The starting design is a 92-residue helical minibinder, modeled against a nucleotide pyrophosphohydrolase from an unclassified Clostridium (possibly just one domain of the enzyme).

Target: MLGDAIDKLAEYGDETYWRHYVKSSASDLVHLLSKTKEEKKSGKILESADRENFVELLADLIISADALSVSCGLDDSVSKEIKIRLKNI

Starting design: MTLDEALESGKVAREIAEKVRNGEISKEEGVEEVFEELSKYATEEQRESIAKVYEEFKKNPGEINKIAIKYMPDDVSLARKVVRDAVRIFGQ

Backbone model:
Amino acid sequence: MLGDAIDKLAEYGDETYWRHYVKSSASDLVHLLSKTKEEKKSGKILESADRENFVELLADLIISADALSVSCGLDDSVSKEIKIRLKNI
Amino acid sequence: MTLDEALESGKVAREIAEKVRNGEISKEEGVEEVFEELSKYATEEQRESIAKVYEEFKKNPGEINKIAIKYMPDDVSLARKVVRDAVRIFGQ
């Protein structure tokens, strides 16, 4: 989905590797989301570092999910599903 | 490494990348500094892997993903941080 660079990236690992990568990146993002939600509830102002952390973790998750889809042979099916979901927005 | 330590090392890596971009330090110096920063939060075993990645990365900077997988096949969380920081510096 993100082009030929993802195909090359996916070749560096097998499906097991990319499964673990996705789990690791998703876990970090979930923890950051929970951390910043609690800080907002306590009245803390989100720092610019939190914003950059979100950018990096979101990018890492998106890239790793696409690499996993390639490693599973599901990339075309995932792309088709995405297009269907976005068609009527 | 805790999430807070990973986020702090990432912040430091972005600061080091700015120094590289501004010409204050070389890309080679910047990579050394980010790997040293990661090592602060690493176990002894992890520091050995980081050192091996660093030495091979210096020879083949375009191969960081392959190098990280080679030396950290069972430590994907560390591999992610190593790649993140190396790419941040060398992409300057």

The binder lies across a largely helical surface. From its helix 1, Leu3 rests on target Asp28 and His31, Asp4 pairs with Lys35, Leu7 touches Asn53, and Arg14 engages Glu52, Asn53 and Glu56. From helix 4, Asn65, Lys66 and Ile69 gather around target Tyr12. From helix 5, Val76 sits against target Tyr17, His20 and Tyr21, while Arg80, Lys81 and Arg88 face the acidic residues Asp28, Asp60 and Glu56.

All structures and binding effects here are computed, and none has been tested experimentally. Each trial modifies the best design so far, the incumbent, and is compared with it.

## Trial 1: A17G

Next to the starting design, the A17G variant is predicted to bind the target better. Binder position 17, in helix 1, has no persistent target contact as either alanine or glycine. The differences appear elsewhere: binder Ile69 now reaches target Trp18, and binder Arg84 settles against Glu56. Removing a methyl group may let the helices sit a little differently, though that is only an inference, and glycine usually costs helix stability. A17G is carried forward.

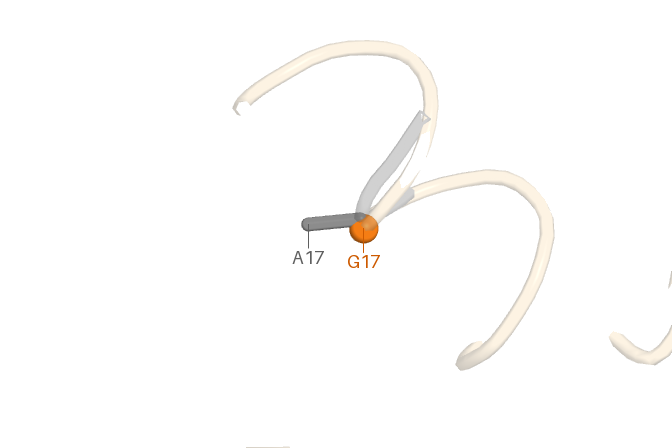
A17G, with no target residue near enough to draw; close-ups show the old side chain in gray, the new one in orange and target residues in blue. Only one of the repeated predictions is pictured each time, with dashes for its possible hydrogen bonds; the text goes by what most predictions agree on, which may be fewer bonds.

## Trial 2: L7N

From what the model says, L7N likely diminishes binding severely. Binder Leu7, in helix 1, lies against target Asn53. With asparagine there, the complex has no reliable modeled arrangement, so there are no new contacts to read. Asparagine is shorter, polar and less suited to a helix, and it may fail to fill the space that leucine occupies. Leu7 stays.

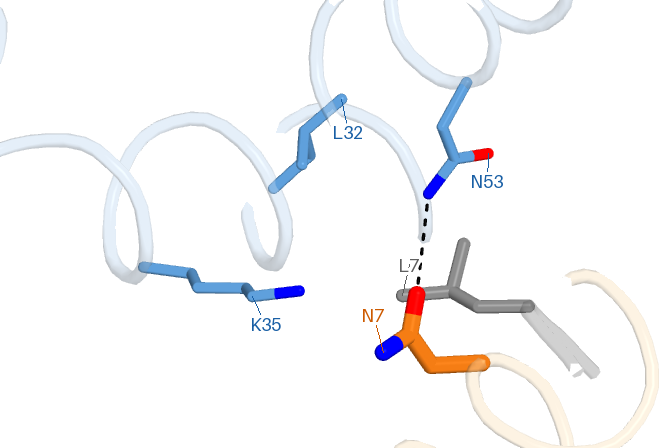
L7N beside target Leu32, Lys35 and Asn53.

## Trial 3: E33L

Introducing E33L is expected to leave binding essentially intact. This replacement trades a negative charge for a hydrophobic side chain in binder helix 2, but neither residue keeps any hold on the target, which probably explains the indifference. The incumbent retains Glu33.

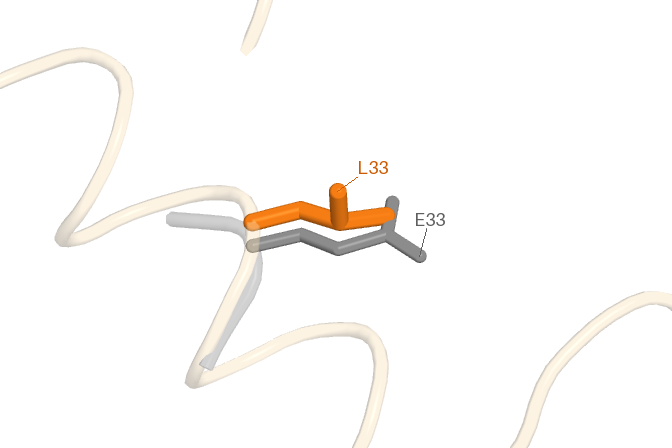
E33L, with no target residue close enough to show.

## Trial 4: N65Y and G91N

Compared with the incumbent, the variant carrying N65Y and G91N binds better in the model. Binder Tyr65, in helix 4, contacts target Leu9 and Tyr12, just as Asn65 does. An aromatic ring plausibly covers those hydrophobic side chains more fully than a small amide can. Position 91, at the end of helix 5, has no lasting target contact before or after, although asparagine could affect the helix itself. The replacements arrive together, so neither can be given the credit alone. Both join the incumbent.

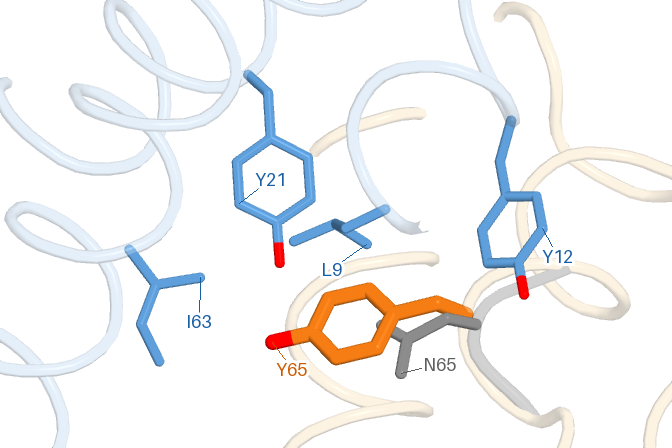
N65Y among target Leu9, Tyr12, Tyr21 and Ile63.

## Trial 5: L7Y

The model suggests that L7Y weakens binding. Binder Tyr7 keeps leucine's contact with target Asn53 and extends to Leu32, but the salt bridge from binder Asp4 to target Lys35 disappears. The ring may be bulky enough to nudge this end of helix 1 out of position. Taken with L7N, this points to a site that prefers leucine's size and nonpolar shape. The replacement is dropped.

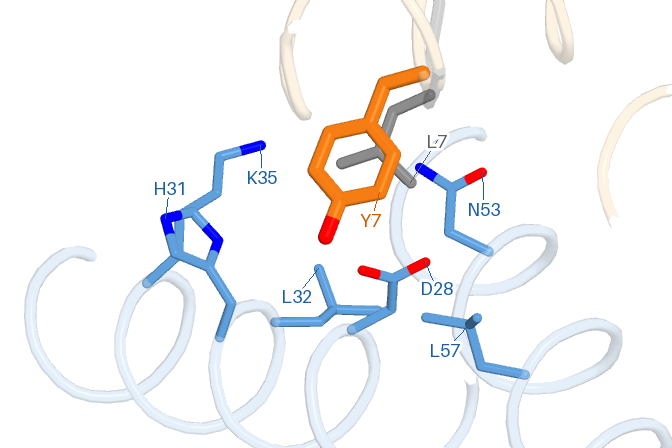
L7Y with target Asp28, His31, Leu32, Lys35, Asn53 and Leu57.

## Trial 6: A79H

Introducing A79H is predicted to lower binding. Binder Ala79, in helix 5, only grazes target Tyr17, whereas histidine presses against it. Binder Arg14 also gains a salt bridge to Glu52. However, binder Val76 loses its own contact with Tyr17, and Arg84 comes away from Glu56. The larger side chain seems to displace existing packing as it makes room for itself. Ala79 remains.

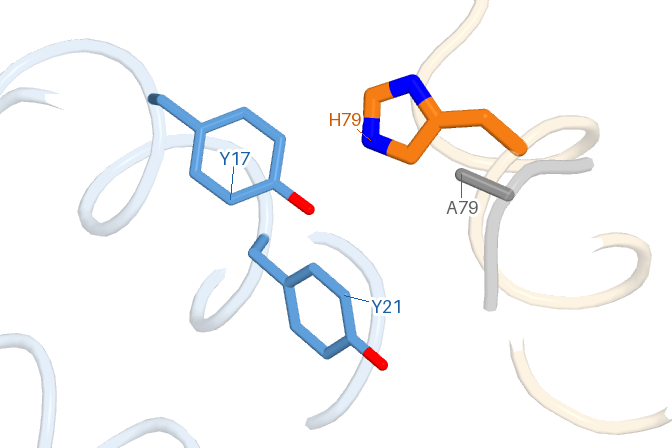
A79H next to target Tyr17 and Tyr21.

## Trial 7: I69V

The I69V variant and the incumbent are predicted to bind about equally well. Binder Ile69, in helix 4, touches target Tyr12, Tyr17 and Trp18. Valine, one carbon smaller, keeps the tyrosines but no longer reaches the tryptophan. That suggests the Trp18 contact adds little, and that either branched hydrophobic residue suits this aromatic patch. The incumbent keeps Ile69.

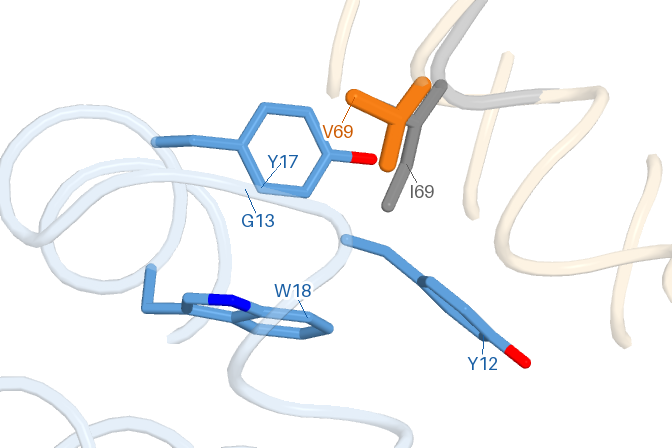
I69V facing target Tyr12, Gly13, Tyr17 and Trp18.

## Trial 8: Y65L

According to the model, Y65L likely reduces binding by a large margin. Binder Tyr65 lies against both target Leu9 and Tyr12, while leucine holds on to Leu9 alone. Hydrophobicity by itself is apparently not enough here. The likely requirement is a side chain shaped to engage Tyr12, which the original asparagine also touches and a broad, flat ring can cover well. Tyr65 is retained.

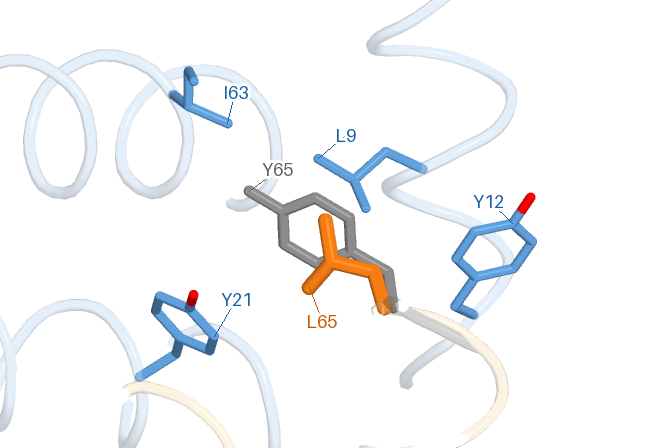
Y65L with target Leu9, Tyr12, Tyr21 and Ile63.

## Trial 9: S77A

Making the S77A replacement should leave predicted binding about where it is. Binder position 77, in helix 5, just brushes target Ser24 as either serine or alanine. In this design the hydroxyl appears to do little at the interface, so removing it costs little. Ser77 stays.

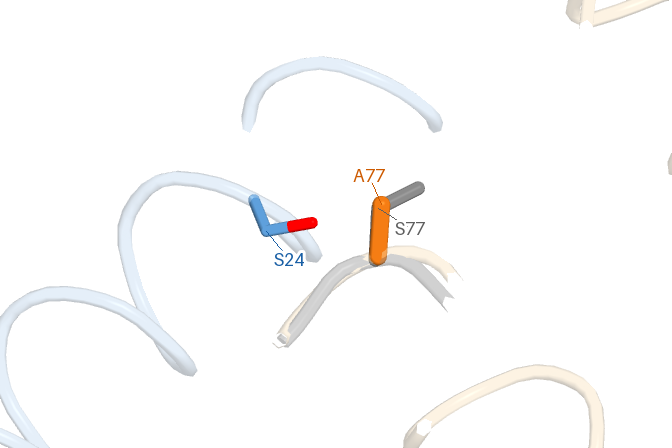
S77A near target Ser24.

## Trial 10: L7I and A79R

Next to the incumbent, the variant with L7I and A79R is predicted to bind far worse. The incumbent has binder Leu7 on target Asn53 and Ala79 at the edge of Tyr17, but the variant cannot be placed on the target with any confidence. Isoleucine branches closer to the backbone than leucine and may fit poorly, while arginine could crowd a spot where histidine is already unfavorable. Either or both could be responsible, and neither is kept.

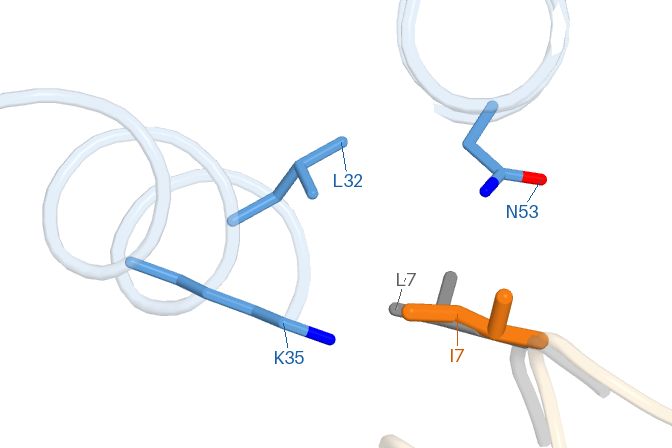
L7I alongside target Leu32, Lys35 and Asn53.

## Trial 11: K81Y

Going by the model, K81Y likely enhances binding. Binder Lys81, in helix 5, forms a salt bridge with target Asp28, and tyrosine exchanges this for a hydrogen bond to the same residue. Binder Ser77 also gains a hydrogen bond to target Ser24.

Giving up a charge pair may be affordable because binder Arg80 already pairs with Asp28. Tyrosine is also less flexible than lysine, so it may supply a polar partner with less loss of freedom on binding. K81Y becomes part of the incumbent.

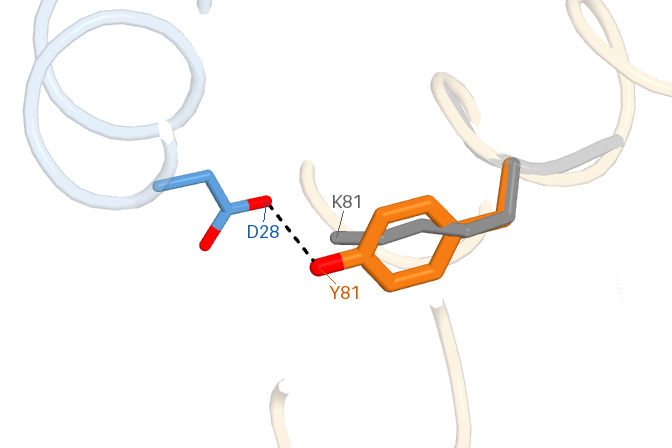
K81Y next to target Asp28.

## Trial 12: F35R

Introducing F35R is expected to leave binding much the same. Neither phenylalanine nor arginine at this position in binder helix 2 makes a sustained target contact. Swapping an aromatic ring for a charge could still matter for the binder's own stability, which this result does not settle. Phe35 is kept.

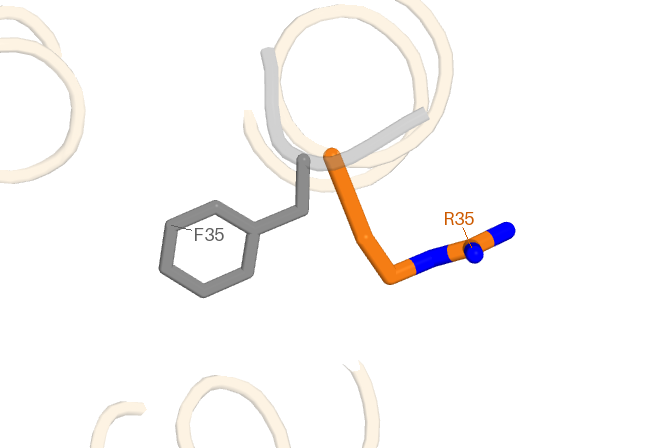
F35R, with no target residue within drawing range.

## Trial 13: G30A

Against the incumbent, the G30A variant shows about equal predicted binding. Alanine generally favors a helix more than glycine does, but position 30 in binder helix 2 does not engage the target with either residue. Any benefit to the helix goes unseen in this comparison, and Gly30 remains.

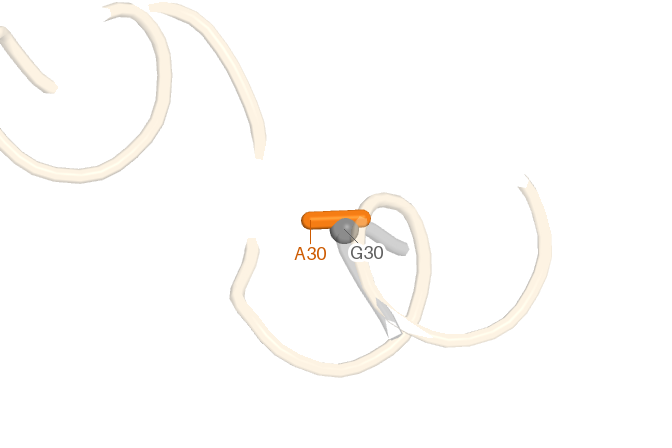
G30A, with no target residue nearby to display.

## Trial 14: D74N

From the model, D74N likely has little or no effect on binding. Binder residue 74 sits in the loop between helices 4 and 5, without a stable target contact in either form. Removing a negative charge might seem helpful against an acidic surface, but this one is probably too far away to matter. Asp74 stays.

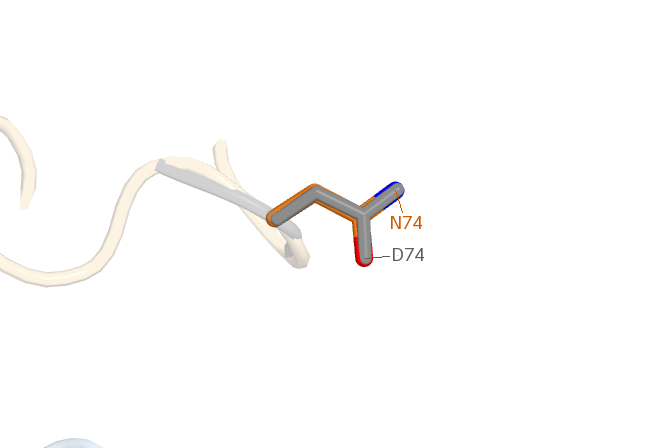
D74N, with no target residue close enough to include.

## Trial 15: E33L

Introducing E33L, this time into a design that has acquired N65Y, G91N and K81Y, again leaves predicted binding about unchanged. Binder position 33 still has no regular contact with the target as glutamate or leucine, so the intervening replacements appear to have given it no new role. The incumbent continues with Glu33.

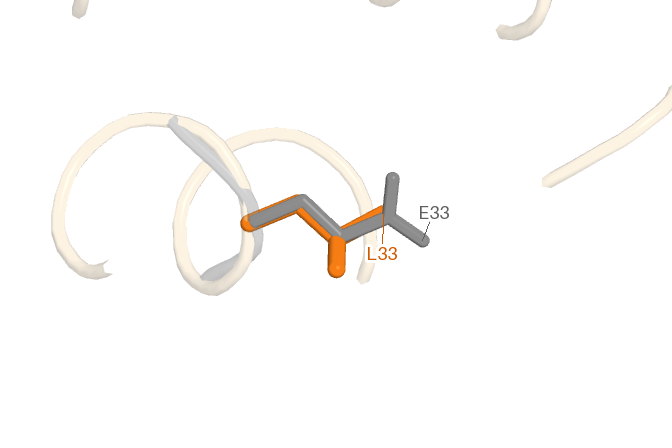
E33L in the updated design, with no target residue near enough to appear.

## Trial 16: L3I and Y65F

The variant combining L3I and Y65F binds about as well as the incumbent in the model. Binder Ile3 preserves leucine's contacts with target Asp28 and His31, and Phe65 preserves tyrosine's with Leu9 and Tyr12. The polar contacts of helix 1 rearrange: Asp4 trades its salt bridge to target Lys35 for a hydrogen bond to His31, and Arg14 adds a hydrogen bond to the backbone of target Ala49.

Set beside Y65L, this suggests that the ring at position 65 matters more than its hydroxyl, although the two replacements could be offsetting each other. Neither is adopted.

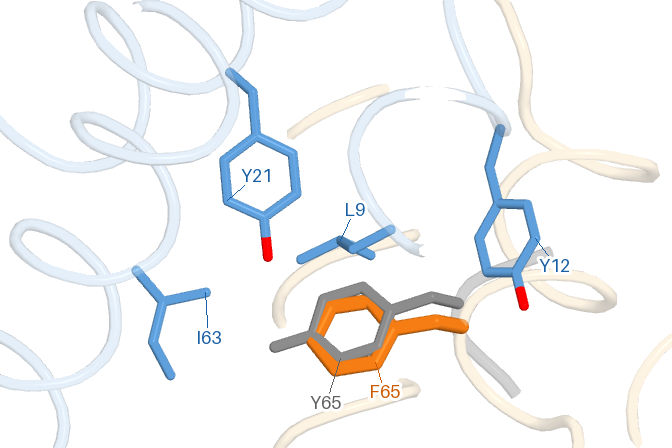
Y65F among target Leu9, Tyr12, Tyr21 and Ile63.

## Trial 17: R14K

The model indicates that R14K diminishes binding sharply. Binder Arg14, in helix 1, lies along target Glu52 and Glu56, donates a hydrogen bond to Asn53 and forms a salt bridge with Glu56. Lysine pairs with both glutamates and still rests on Glu56, but it gives up the Asn53 hydrogen bond and the packing against Glu52. Binder Arg84 also loses touch with Glu56.

Since the charge is conserved, the likely explanation is arginine's flat guanidinium group, which can pack and donate hydrogen bonds in several directions at once. Arg14 is retained.

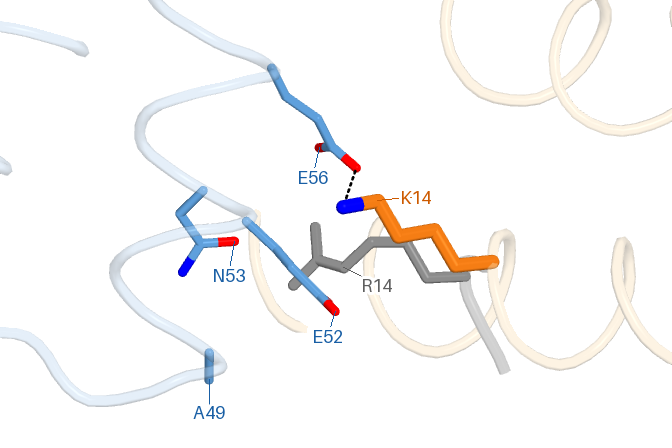
R14K with target Ala49, Glu52, Asn53 and Glu56.

## Trial 18: R80L

Introducing R80L is predicted to lower binding greatly. Binder Arg80, in helix 5, runs along target Tyr21, Ser24 and Ser25, hydrogen-bonds to Ser24, and forms salt bridges with Asp28 and Asp60. Leucine keeps the packing and also rests against Asp60, but makes none of those polar interactions. The salt bridge from binder Asp4 to target Lys35 goes too. Covering carboxylates with a nonpolar side chain probably strips away their water without offering a partner in return. Arg80 stays.

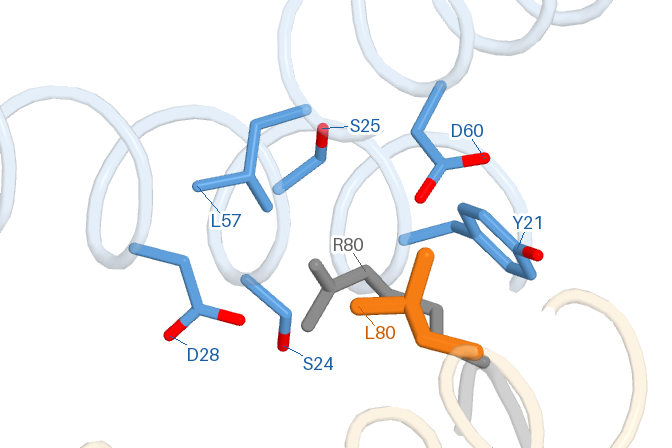
R80L surrounded by target Tyr21, Ser24, Ser25, Asp28, Leu57 and Asp60.

## What the predictions favor

The best design carries A17G, N65Y, K81Y and G91N. It is predicted to bind far better than the starting design, and its interface is modeled with confidence.

Final design: MTLDEALESGKVAREIGEKVRNGEISKEEGVEEVFEELSKYATEEQRESIAKVYEEFKKNPGEIYKIAIKYMPDDVSLARYVVRDAVRIFNQ

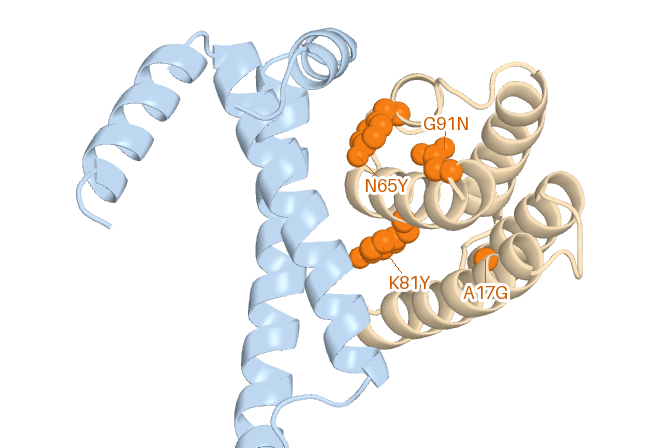
The whole final complex, with the target in pale blue, the binder in pale orange and side chains that differ from the start as orange spheres.

On the target's acidic surface, the predictions favor arginine at binder position 14, facing Glu52, Asn53 and Glu56, and at position 80, facing Ser24, Asp28 and Asp60. Tyrosine is preferred over lysine at 81 as a further partner for Asp28. Binder Arg84 and Arg88 also meet Glu56, though neither is tested by replacement.

On the hydrophobic patch, they favor an aromatic ring at binder position 65, against target Leu9 and Tyr12, with isoleucine or valine at 69. Alanine at 79 seems to leave room for Val76 to reach target Tyr17. In binder helix 1, leucine is the preferred residue at 7, and glycine at 17 appears to help indirectly. The replacements tried in helix 2 and at loop position 74 make little predicted difference.

The choices to avoid, on these predictions, are lysine at 14, leucine at 65 or 80, a small polar or bulky aromatic residue at 7, and added bulk at 79.